# Mutating a nanobody against YaaA

The target is the peroxide stress protein YaaA from Acinetobacter baumannii, possibly just one domain of it. The site is a helical surface with neighbouring loops and strands, where charged side chains mix with aromatic ones.

Target sequence: YSSNMYGDEIYLCNKADEYYKSVNEKKIKAEIVKPVFLDQKNGKYKVISFYAKKARGLMARFIIENQLNKAEDIKAFNTEGYYFDADNSSAKELVFKRDEQ

Starting nanobody: QVQLVESGGGLVQPGGSLRLSCAASGFTEKVLFNYWVRQAPGKGPEWLSHMFRSGTIKKYTDSVKGRFTISRDNAKNTLYLQMNSLKPDDTAVYYCVAQENGRYRRQYWGQGTQVTVSS

Structure prediction before any mutation:
Amino acid sequence: YSSNMYGDEIYLCNKADEYYKSVNEKKIKAEIVKPVFLDQKNGKYKVISFYAKKARGLMARFIIENQLNKAEDIKAFNTEGYYFDADNSSAKELVFKRDEQ
Amino acid sequence: QVQLVESGGGLVQPGGSLRLSCAASGFTEKVLFNYWVRQAPGKGPEWLSHMFRSGTIKKYTDSVKGRFTISRDNAKNTLYLQMNSLKPDDTAVYYCVAQENGRYRRQYWGQGTQVTVSS
């Protein structure tokens, strides 16, 4: 049992969903959220493909290491200077920003 | 206004236990993490433990791991530090700290509560 990242989406699974997942992944009852990673360049926040790809890997590790299964807990991600941006996020799209050094 | 009020400190013998409480109010949606910090006489502040606002994702410094437990009561906005197997070296003022998410990560500190571990 564990939540994991598939492509650019997070599939959040609780313990009850472990048995369901082992039988048929297409029928899993999981909350799906999309993390979006923005890096600041010239005072503006934007997706920078190289950094976003790395950030998705860091998020996947964060989810696995902490055994996360709720979207609320994904908001705790703060690896390598990223922080959650509540103002520009939704229930299904969680925006994280990183400032210039 | 973010407010943090610690309580539960006192005098305890080595090997004893105490539970510190931190009554929290006025948190905005930006307050994501809570910390316990202590400062012993003649030492700098030591950041002991933190927890995400949901009550998950708990971390501890090595000096207290296995002896101290951070927790929260979701209904009361109250943070706890359960301290077991106390040692004289745990003598300090203990502070509850709230940290905002964002660029500046603003921190709010309580007034502190004294813990003294002595025979």
């Amino acid at each position: 049992y564990s939540s994991n990242m598939y492509g650019d989406e997070i599939y959040l699974c609780n313990k009850a969903d472990e048995y369901y997942k082992s039988v048929n992944e297409k029928k899993i009852k999981a909350e799906i959220v999309k993390p979006v990673f923005l890096d600041q360049k010239n005072g503006k926040y934007k997706v920078i493909s190289f950094y976003a790809k790395k950030a998705r890997g860091l998020m996947a590790r964060f989810i696995i290491e902490n055994q996360l299964n709720k979207a609320e807990d994904i908001k705790a991600f703060n690896t390598e200077g990223y922080y959650f941006d509540a103002d520009n996020s939704s229930a299904k799209e969680l925006v994280f920003k990183r400032d210039e050094q | 206004q973010v407010q943090l009020v610690e309580s539960g400190g006192g005098l305890v013998q080595p090997g004893g236990s105490l539970r510190l409480s931190c009554a929290a109010s006025g948190f905005t949606e930006k307050v994501l993490f809570n910390y316990w910090v202590r400062q012993a006489p003649g030492k700098g502040p030591e950041w002991l433990s933190h927890m995400f606002r949901s009550g998950t994702i708990k971390k501890y410094t090595d000096s207290v791991k296995g002896r101290f437990t951070i927790s929260r009561d979701n209904a009361k906005n109250t943070l706890y530090l359960q301290m077991n197997s106390l040692k004289p070296d745990d003598t300090a003022v203990y502070y509850c700290v709230a940290q905002e998410n964002g660029r500046y990560r603003r921190q709010y500190w309580g007034q502190g509560t004294q813990v003294t571990v002595s025979s």

Every structure here is a model, and every verdict on binding is a prediction drawn from the modelled interface, with nothing measured. Numbering runs sequentially along each chain, not by an antibody scheme. Each design mutates the reference, the best nanobody so far, and is compared with it.

At the start, the binder's CDR2 lies against the target helix carrying E72, D73, K75 and A76, while CDR3 reaches target F84 and D99.

## G102→L

What happens when this CDR3 glycine becomes leucine?

Predicted binding is weaker. The glycine only grazes target Y83, whereas leucine rests against target N78, and binder R103 gains contact with Y83. The added contact does not pay, perhaps because the loop gives up glycine's backbone freedom.

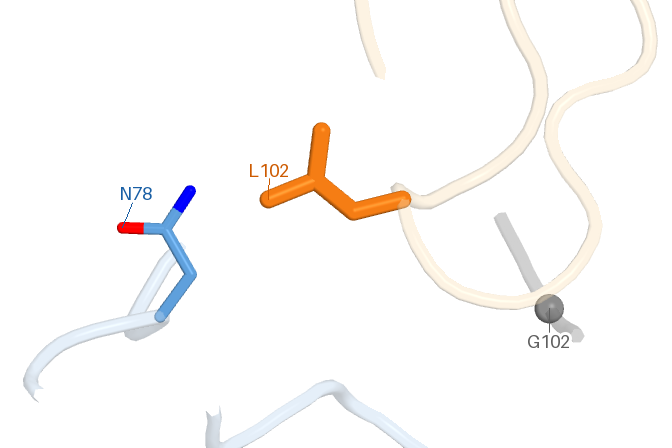
G102→L near target N78, with the old binder overlaid on the new pose, the old residue gray, the new one orange and the target blue. Here and below, any dashes link polar atoms that lie close in one sampled model; only those that persist from model to model count as bonds in the text.

## R103→P

How does proline compare with arginine at this CDR3 position?

It leaves predicted binding essentially unchanged, and the reference stays. Arginine forms a salt bridge with target D99. Proline cannot, but its ring sits against target Y83 and D99, so close packing may substitute for the charge pair.

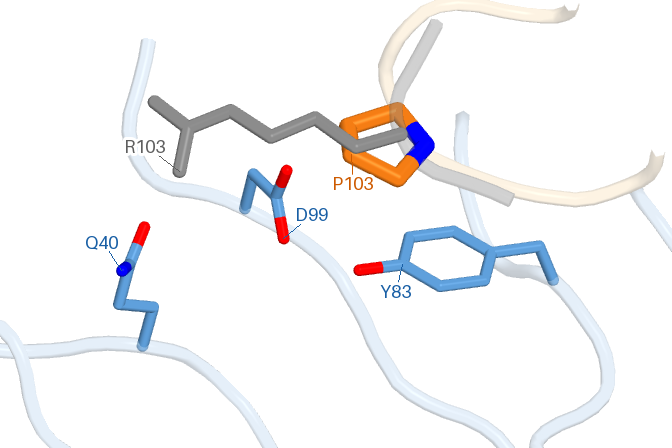
R103→P with target Q40, Y83 and D99.

## R105→Y

What does tyrosine do further along CDR3?

Predicted binding is greatly reduced. The arginine merely brushes target G81 and Y82, yet with tyrosine the model cannot place the nanobody reliably. A rigid ring may fit worse than a flexible polar chain, though such faint contacts hardly explain the drop.

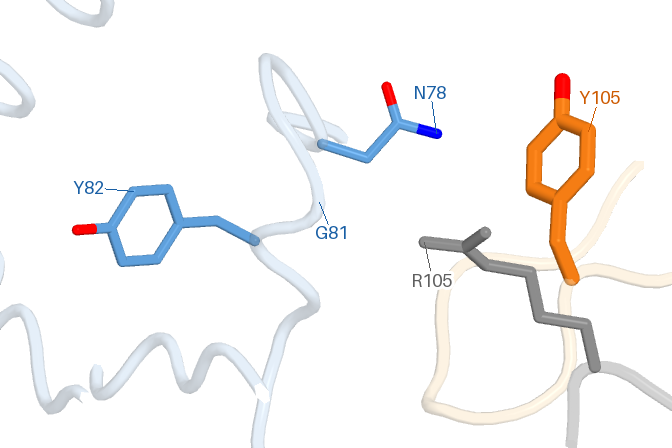
R105→Y with target N78, G81 and Y82.

## F52→R

What if this CDR2 phenylalanine becomes arginine?

The result is weaker predicted binding. The ring lies across target E72, D73, K75 and A76, and arginine keeps only A76. The nanobody shifts, picking up contacts with target K70 and K75 while CDR3 loses its hydrogen bond to target F84 and its packing against D99. Despite the nearby acids, a broad ring seems to suit this helix better than a positive charge.

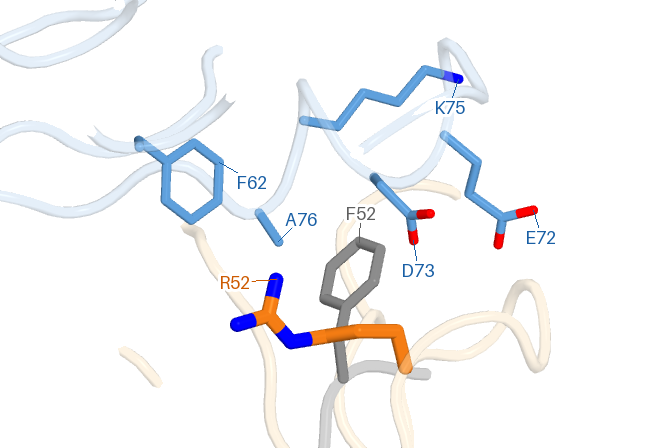
F52→R with target F62, E72, D73, K75 and A76.

## R53→Y + R103→E + R105→Y

What comes of replacing these arginines together?

Predicted binding is far weaker, and the pose becomes uncertain. The binder gives up the arginines that pair with target E72 and D99, and its new glutamate could repel D99. However, R105→Y alone causes a large drop, so the other mutations cannot be judged here.

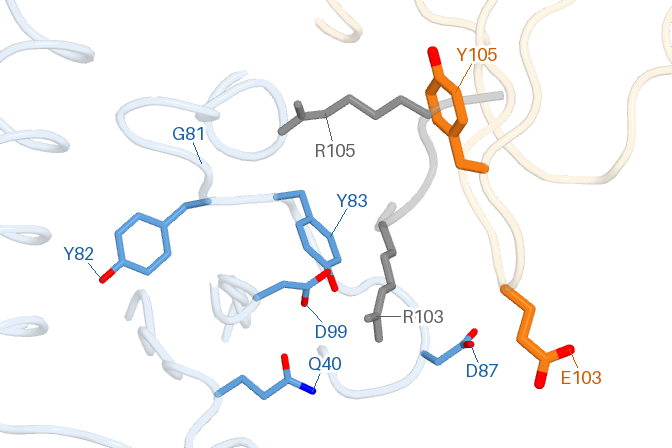
R103→E and R105→Y, laid onto the earlier pose, near target Y82, Y83 and D99.

## F33→M + T56→E + R103→W

How does a mutation in each CDR play out?

Predicted binding falls sharply, with no dependable placement. In the reference, binder F33 touches target A76, T56 hydrogen-bonds to target D73, and R103 pairs with target D99. Glutamate might repel D73 and tryptophan might crowd the loop, but neither effect is isolated.

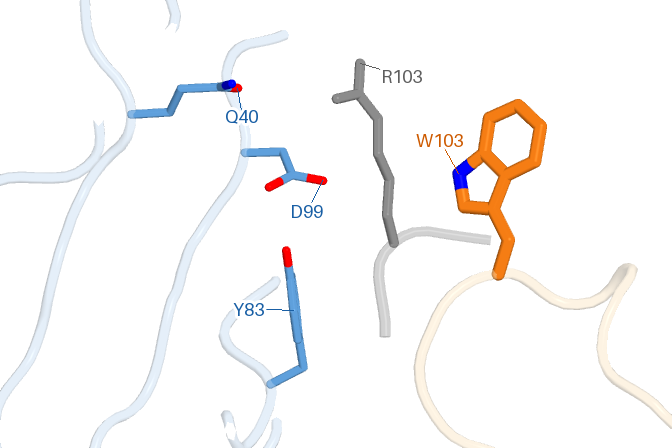
R103→W, laid onto the earlier pose, with target Q40, Y83 and D99.

## F52→N + R53→E

What about asparagine and glutamate side by side in CDR2?

They make predicted binding much weaker, and the model settles on no trustworthy arrangement. The pair removes the ring covering the target helix and puts an acid where arginine paired with target E72. Lost packing and repulsion could both contribute.

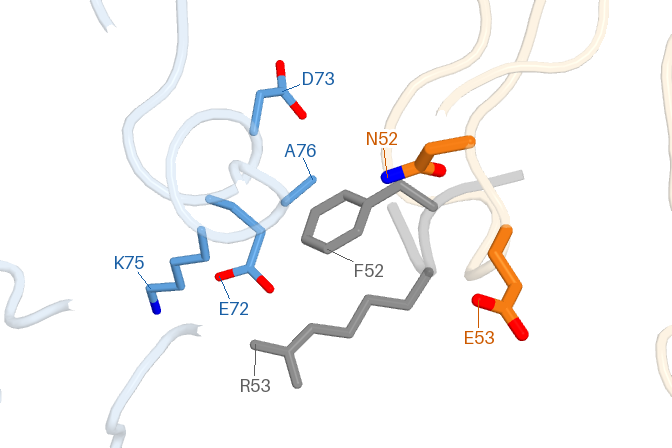
F52→N and R53→E with target E72, D73, K75 and A76.

## G102→H

How does histidine fare in place of the CDR3 glycine?

Predicted binding is reduced. Glycine's light touch on target Y83 disappears, and histidine finds no lasting partner. It appears to add bulk to the loop without any return.

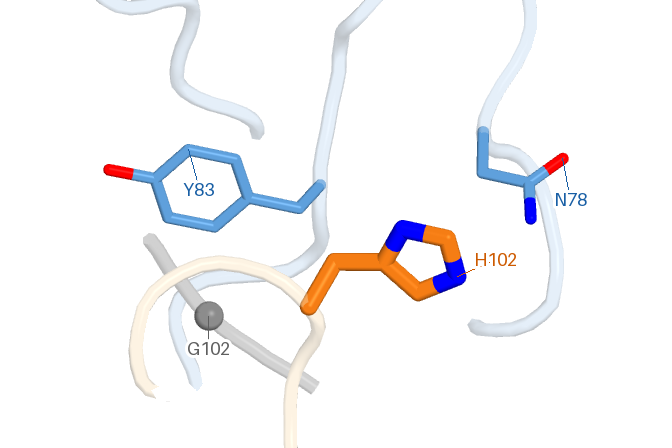
G102→H with target N78 and Y83.

## L32→E + R53→H + R103→V

What follows from an acid in CDR1 combined with histidine and valine in the other loops?

A large reduction in predicted binding follows, and the docking is unreliable. Binder L32 only skims target K75 and F84 in the reference, while the arginines form salt bridges with target E72 and D99. Losing both bridges may matter, but the mutations cannot be separated.

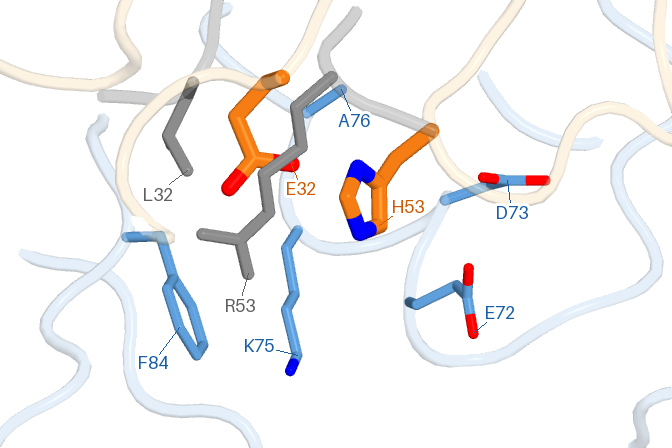
R53→H and L32→E with target E72, D73, K75, A76 and F84.

## G102→V

What does valine do at the glycine position?

Predicted binding is weaker. Like glycine, valine just brushes target Y83, and binder R103 gains contact with that ring. The contacts do not explain the loss, but in this reference every side chain tried here does worse than glycine.

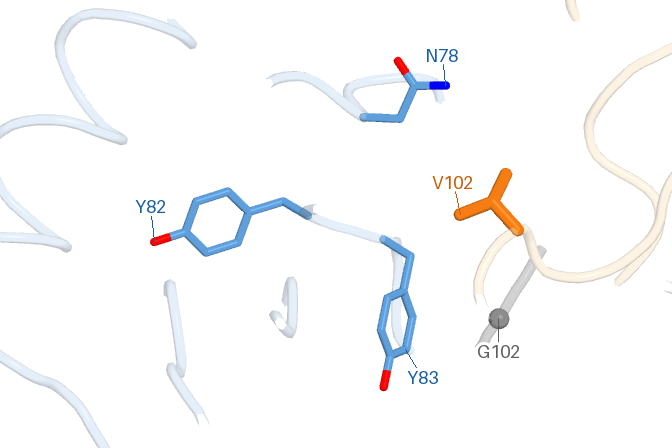
G102→V with target N78, Y82 and Y83.

## F33→L + T56→D + I57→S

What happens with leucine in CDR1 and aspartate and serine in CDR2?

Predicted binding is improved, and this design becomes the reference. Leucine keeps the contact with target A76. Position 56 trades a hydrogen bond to target D73 for a salt bridge with target K70. Position 57 trades packing against target L68 for a hydrogen bond to the target's N66 backbone.

The nanobody also shifts: its F52 leaves target E72 and K75 and reaches F62, its L32 settles against target K75 and A76, and its R53 moves away from the like charge of K75. The new charge pair and more hydrophobic seat for the ring plausibly help, but no single mutation can take the credit.

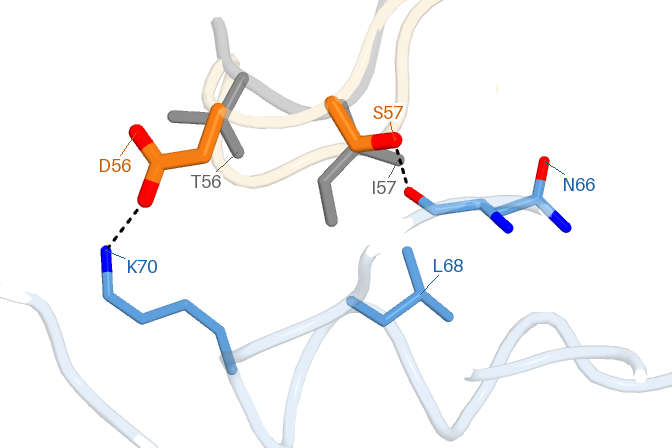
I57→S and T56→D with target N66, L68 and K70, the old binder overlaid on the new pose.

## R53→P

What is the effect of proline at this CDR2 position?

Predicted binding is about the same, so the reference stands. Arginine offers a salt bridge to target E72 and a backbone hydrogen bond to D73, while proline simply nestles against both. Binder S57 loses its bond to target N66, but CDR3 gains bonds to the target backbone at F84 and A76. The gains and losses seem to cancel.

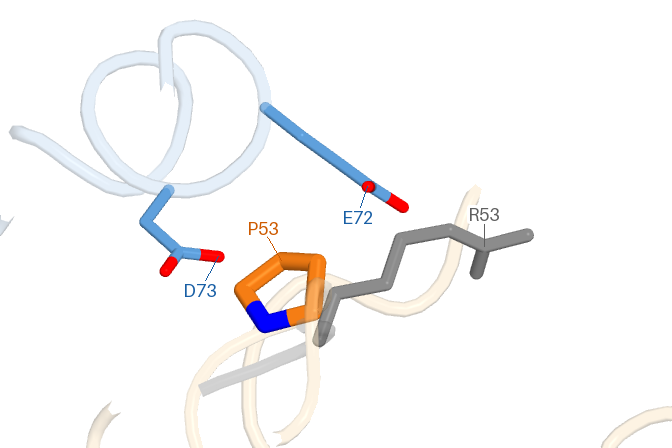
R53→P with target E72 and D73.

## F52→Y

What does adding a hydroxyl to the CDR2 ring do?

It reduces predicted binding. Tyrosine keeps phenylalanine's contacts with target F62, N66, L68, D73 and A76, and adds a hydrogen bond to N66. Although binder R105 also gains a bond to target N78, binder S54 loses its bond to D73 and D56 its salt bridge with K70. Accommodating the hydroxyl may pull these neighbours out of position.

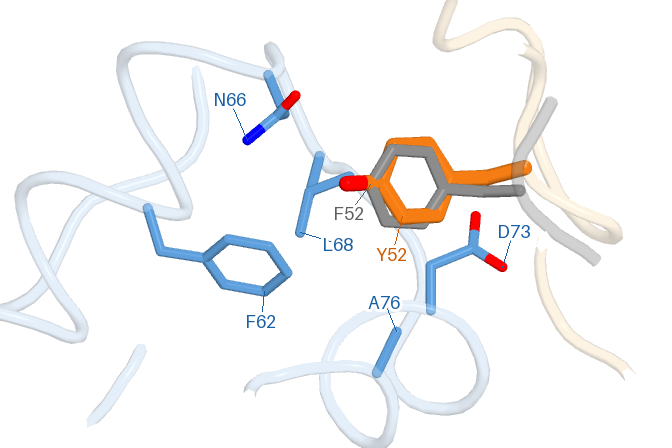
F52→Y with target F62, N66, L68, D73 and A76.

## S57→D

How does aspartate compare with serine here in CDR2?

Predicted binding is much weaker. Serine hydrogen-bonds to the target's N66 backbone, whereas aspartate only skims N66 and Q67. A new backbone bond from binder D56 to target K15 does not compensate. A carboxylate cannot donate a hydrogen bond as serine does, and its charge may sit badly near backbone carbonyls.

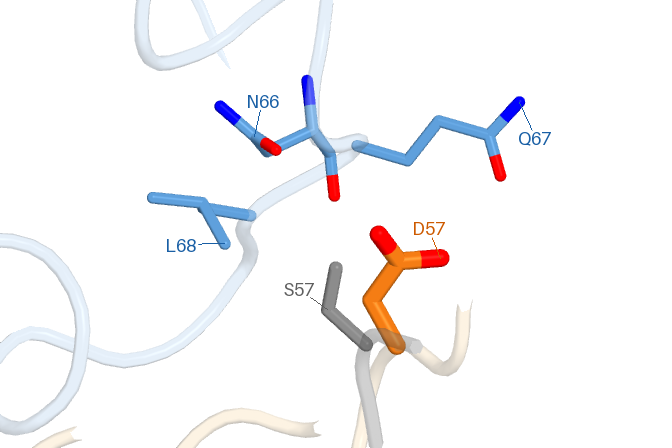
S57→D with target N66, Q67 and L68.

## L33→M + G102→V

What happens when methionine in CDR1 accompanies valine in CDR3?

Predicted binding is stronger, and both mutations are carried forward. Methionine touches target A76 more lightly than leucine, and valine, like glycine, only grazes target Y83 and F84.

The gains lie elsewhere: binder H50 bonds to target N66, D56 closes against target K70, and N101 pairs backbone to backbone with target F84. Bonds to the target backbone at E65, N66 and G81 are lost. Since valine alone lowers predicted binding in the starting design, methionine or the changed background may account for the difference.

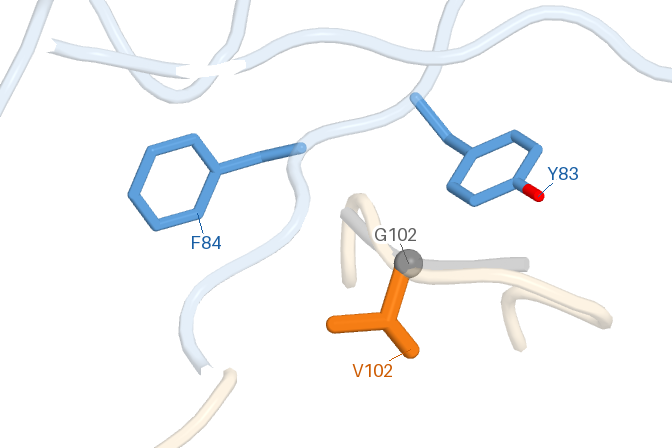
G102→V with target Y83 and F84.

## R105→Q

What does glutamine do in place of this CDR3 arginine?

It improves predicted binding, giving a new reference. Arginine leans against target N78, while glutamine hydrogen-bonds to it. Amides can both donate and accept hydrogen bonds, which probably makes this shorter, neutral side chain a better partner for asparagine.

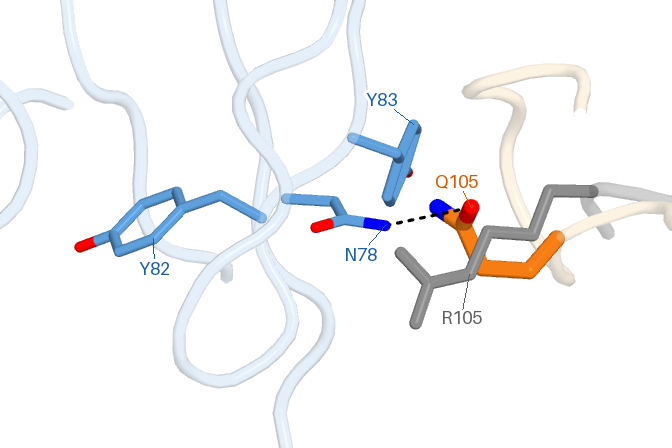
R105→Q with target N78, Y82 and Y83.

## S54→E + N101→K

What if these small polar residues become charged?

Predicted binding drops steeply, and no credible pose emerges. Binder S54 hydrogen-bonds to target D73, which glutamate could repel. Binder N101 bonds to the target backbone at K75, F77 and F84 while tucked against A76, Y83 and F84, a niche probably too tight for lysine. Either mutation could be responsible.

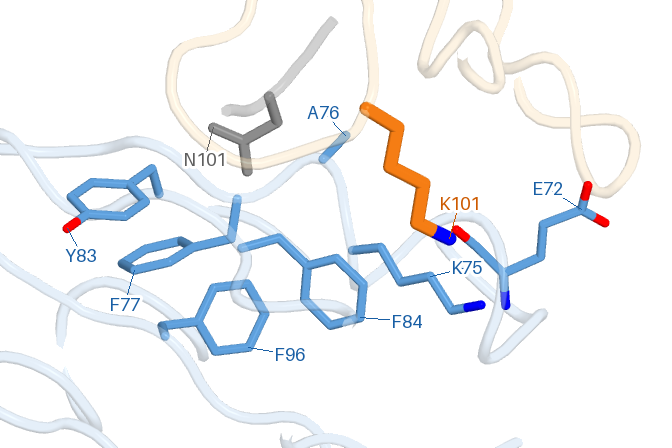
N101→K, laid onto the earlier pose, near target K75, A76, F77, Y83 and F84.

## V31→D + K58→A + Q105→R

What results from restoring the arginine alongside mutations in CDR1 and CDR2?

Predicted binding is far weaker. Binder positions 31 and 58 make no persistent target contact before or after. Arginine gives up glutamine's hydrogen bond to target N78, leaning on it and bonding to the target's Y82 backbone instead. Binder M33 gains contact with target A76, but H50 loses its bond to N66. The reversal probably contributes, though the contacts do not fully explain so large a loss.

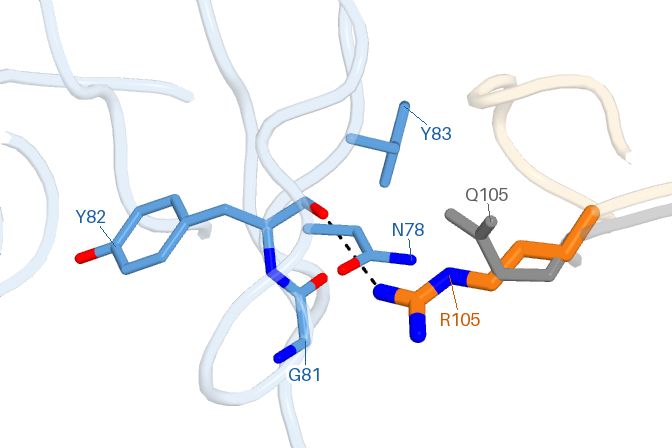
Q105→R with target N78, G81, Y82 and Y83.

## F52→S

What happens with serine in place of the CDR2 ring?

Predicted binding is greatly reduced, and the nanobody's placement becomes doubtful. Phenylalanine fills the space among target F62, N66, L68, D73 and A76, which serine is probably too small and polar to occupy.

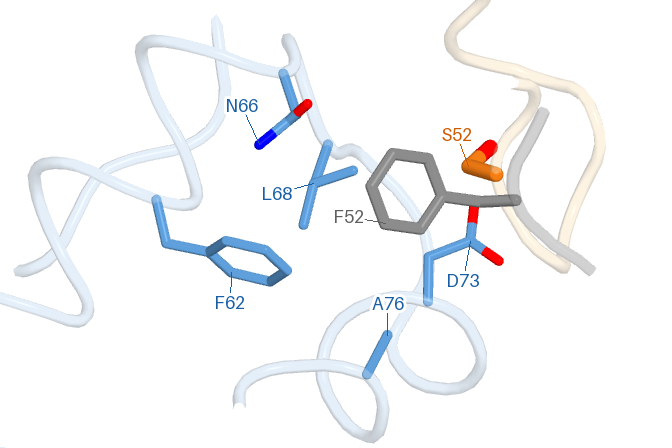
F52→S, laid onto the earlier pose, with target F62, N66, L68, D73 and A76.

## The final design

The best design overall carries F33→M + T56→D + I57→S + G102→V + R105→Q. Its predicted binding is much stronger than the starting nanobody's, and its interface is modelled with confidence.

Final nanobody: QVQLVESGGGLVQPGGSLRLSCAASGFTEKVLMNYWVRQAPGKGPEWLSHMFRSGDSKKYTDSVKGRFTISRDNAKNTLYLQMNSLKPDDTAVYYCVAQENVRYQRQYWGQGTQVTVSS

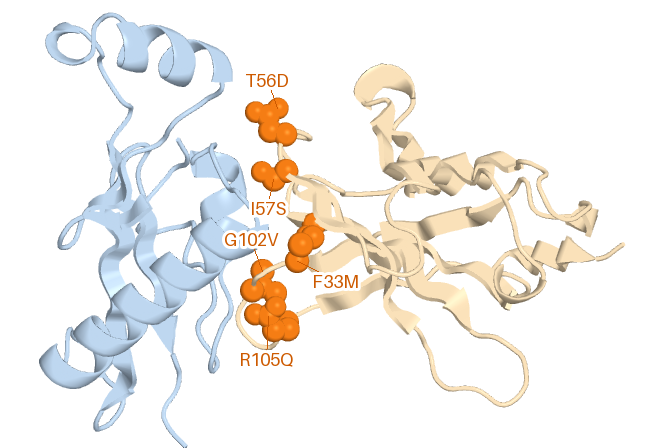
The final complex, with the target pale blue, the binder pale orange and the side chains that differ from the start as orange spheres.

## What does this target want from a binder?

The predictions favor phenylalanine at binder position 52, seated among target F62, L68 and A76, with binder L32 covering target K75 and A76. Around it they favor short polar side chains: S54 for target D73, D56 for target K70, S57 for the target backbone around N66 and Q67, and H50 for N66. In CDR3 they favor a compact amide at 101, bonded to the target backbone, and glutamine at 105 for target N78. Several of these residues are supported by their modelled contacts rather than by isolated mutations.

Binder R53 and R103 pair with target E72 and D99, but proline can replace either with little predicted change. Position 102 depends on context, with valine succeeding only alongside M33 in the remodelled interface.

The predictions argue against arginine, serine or even tyrosine at 52, aspartate at 57, tyrosine at 105, and leucine or histidine at 102. Acids facing the target's acidic residues also look risky, though they appear only in combined mutations.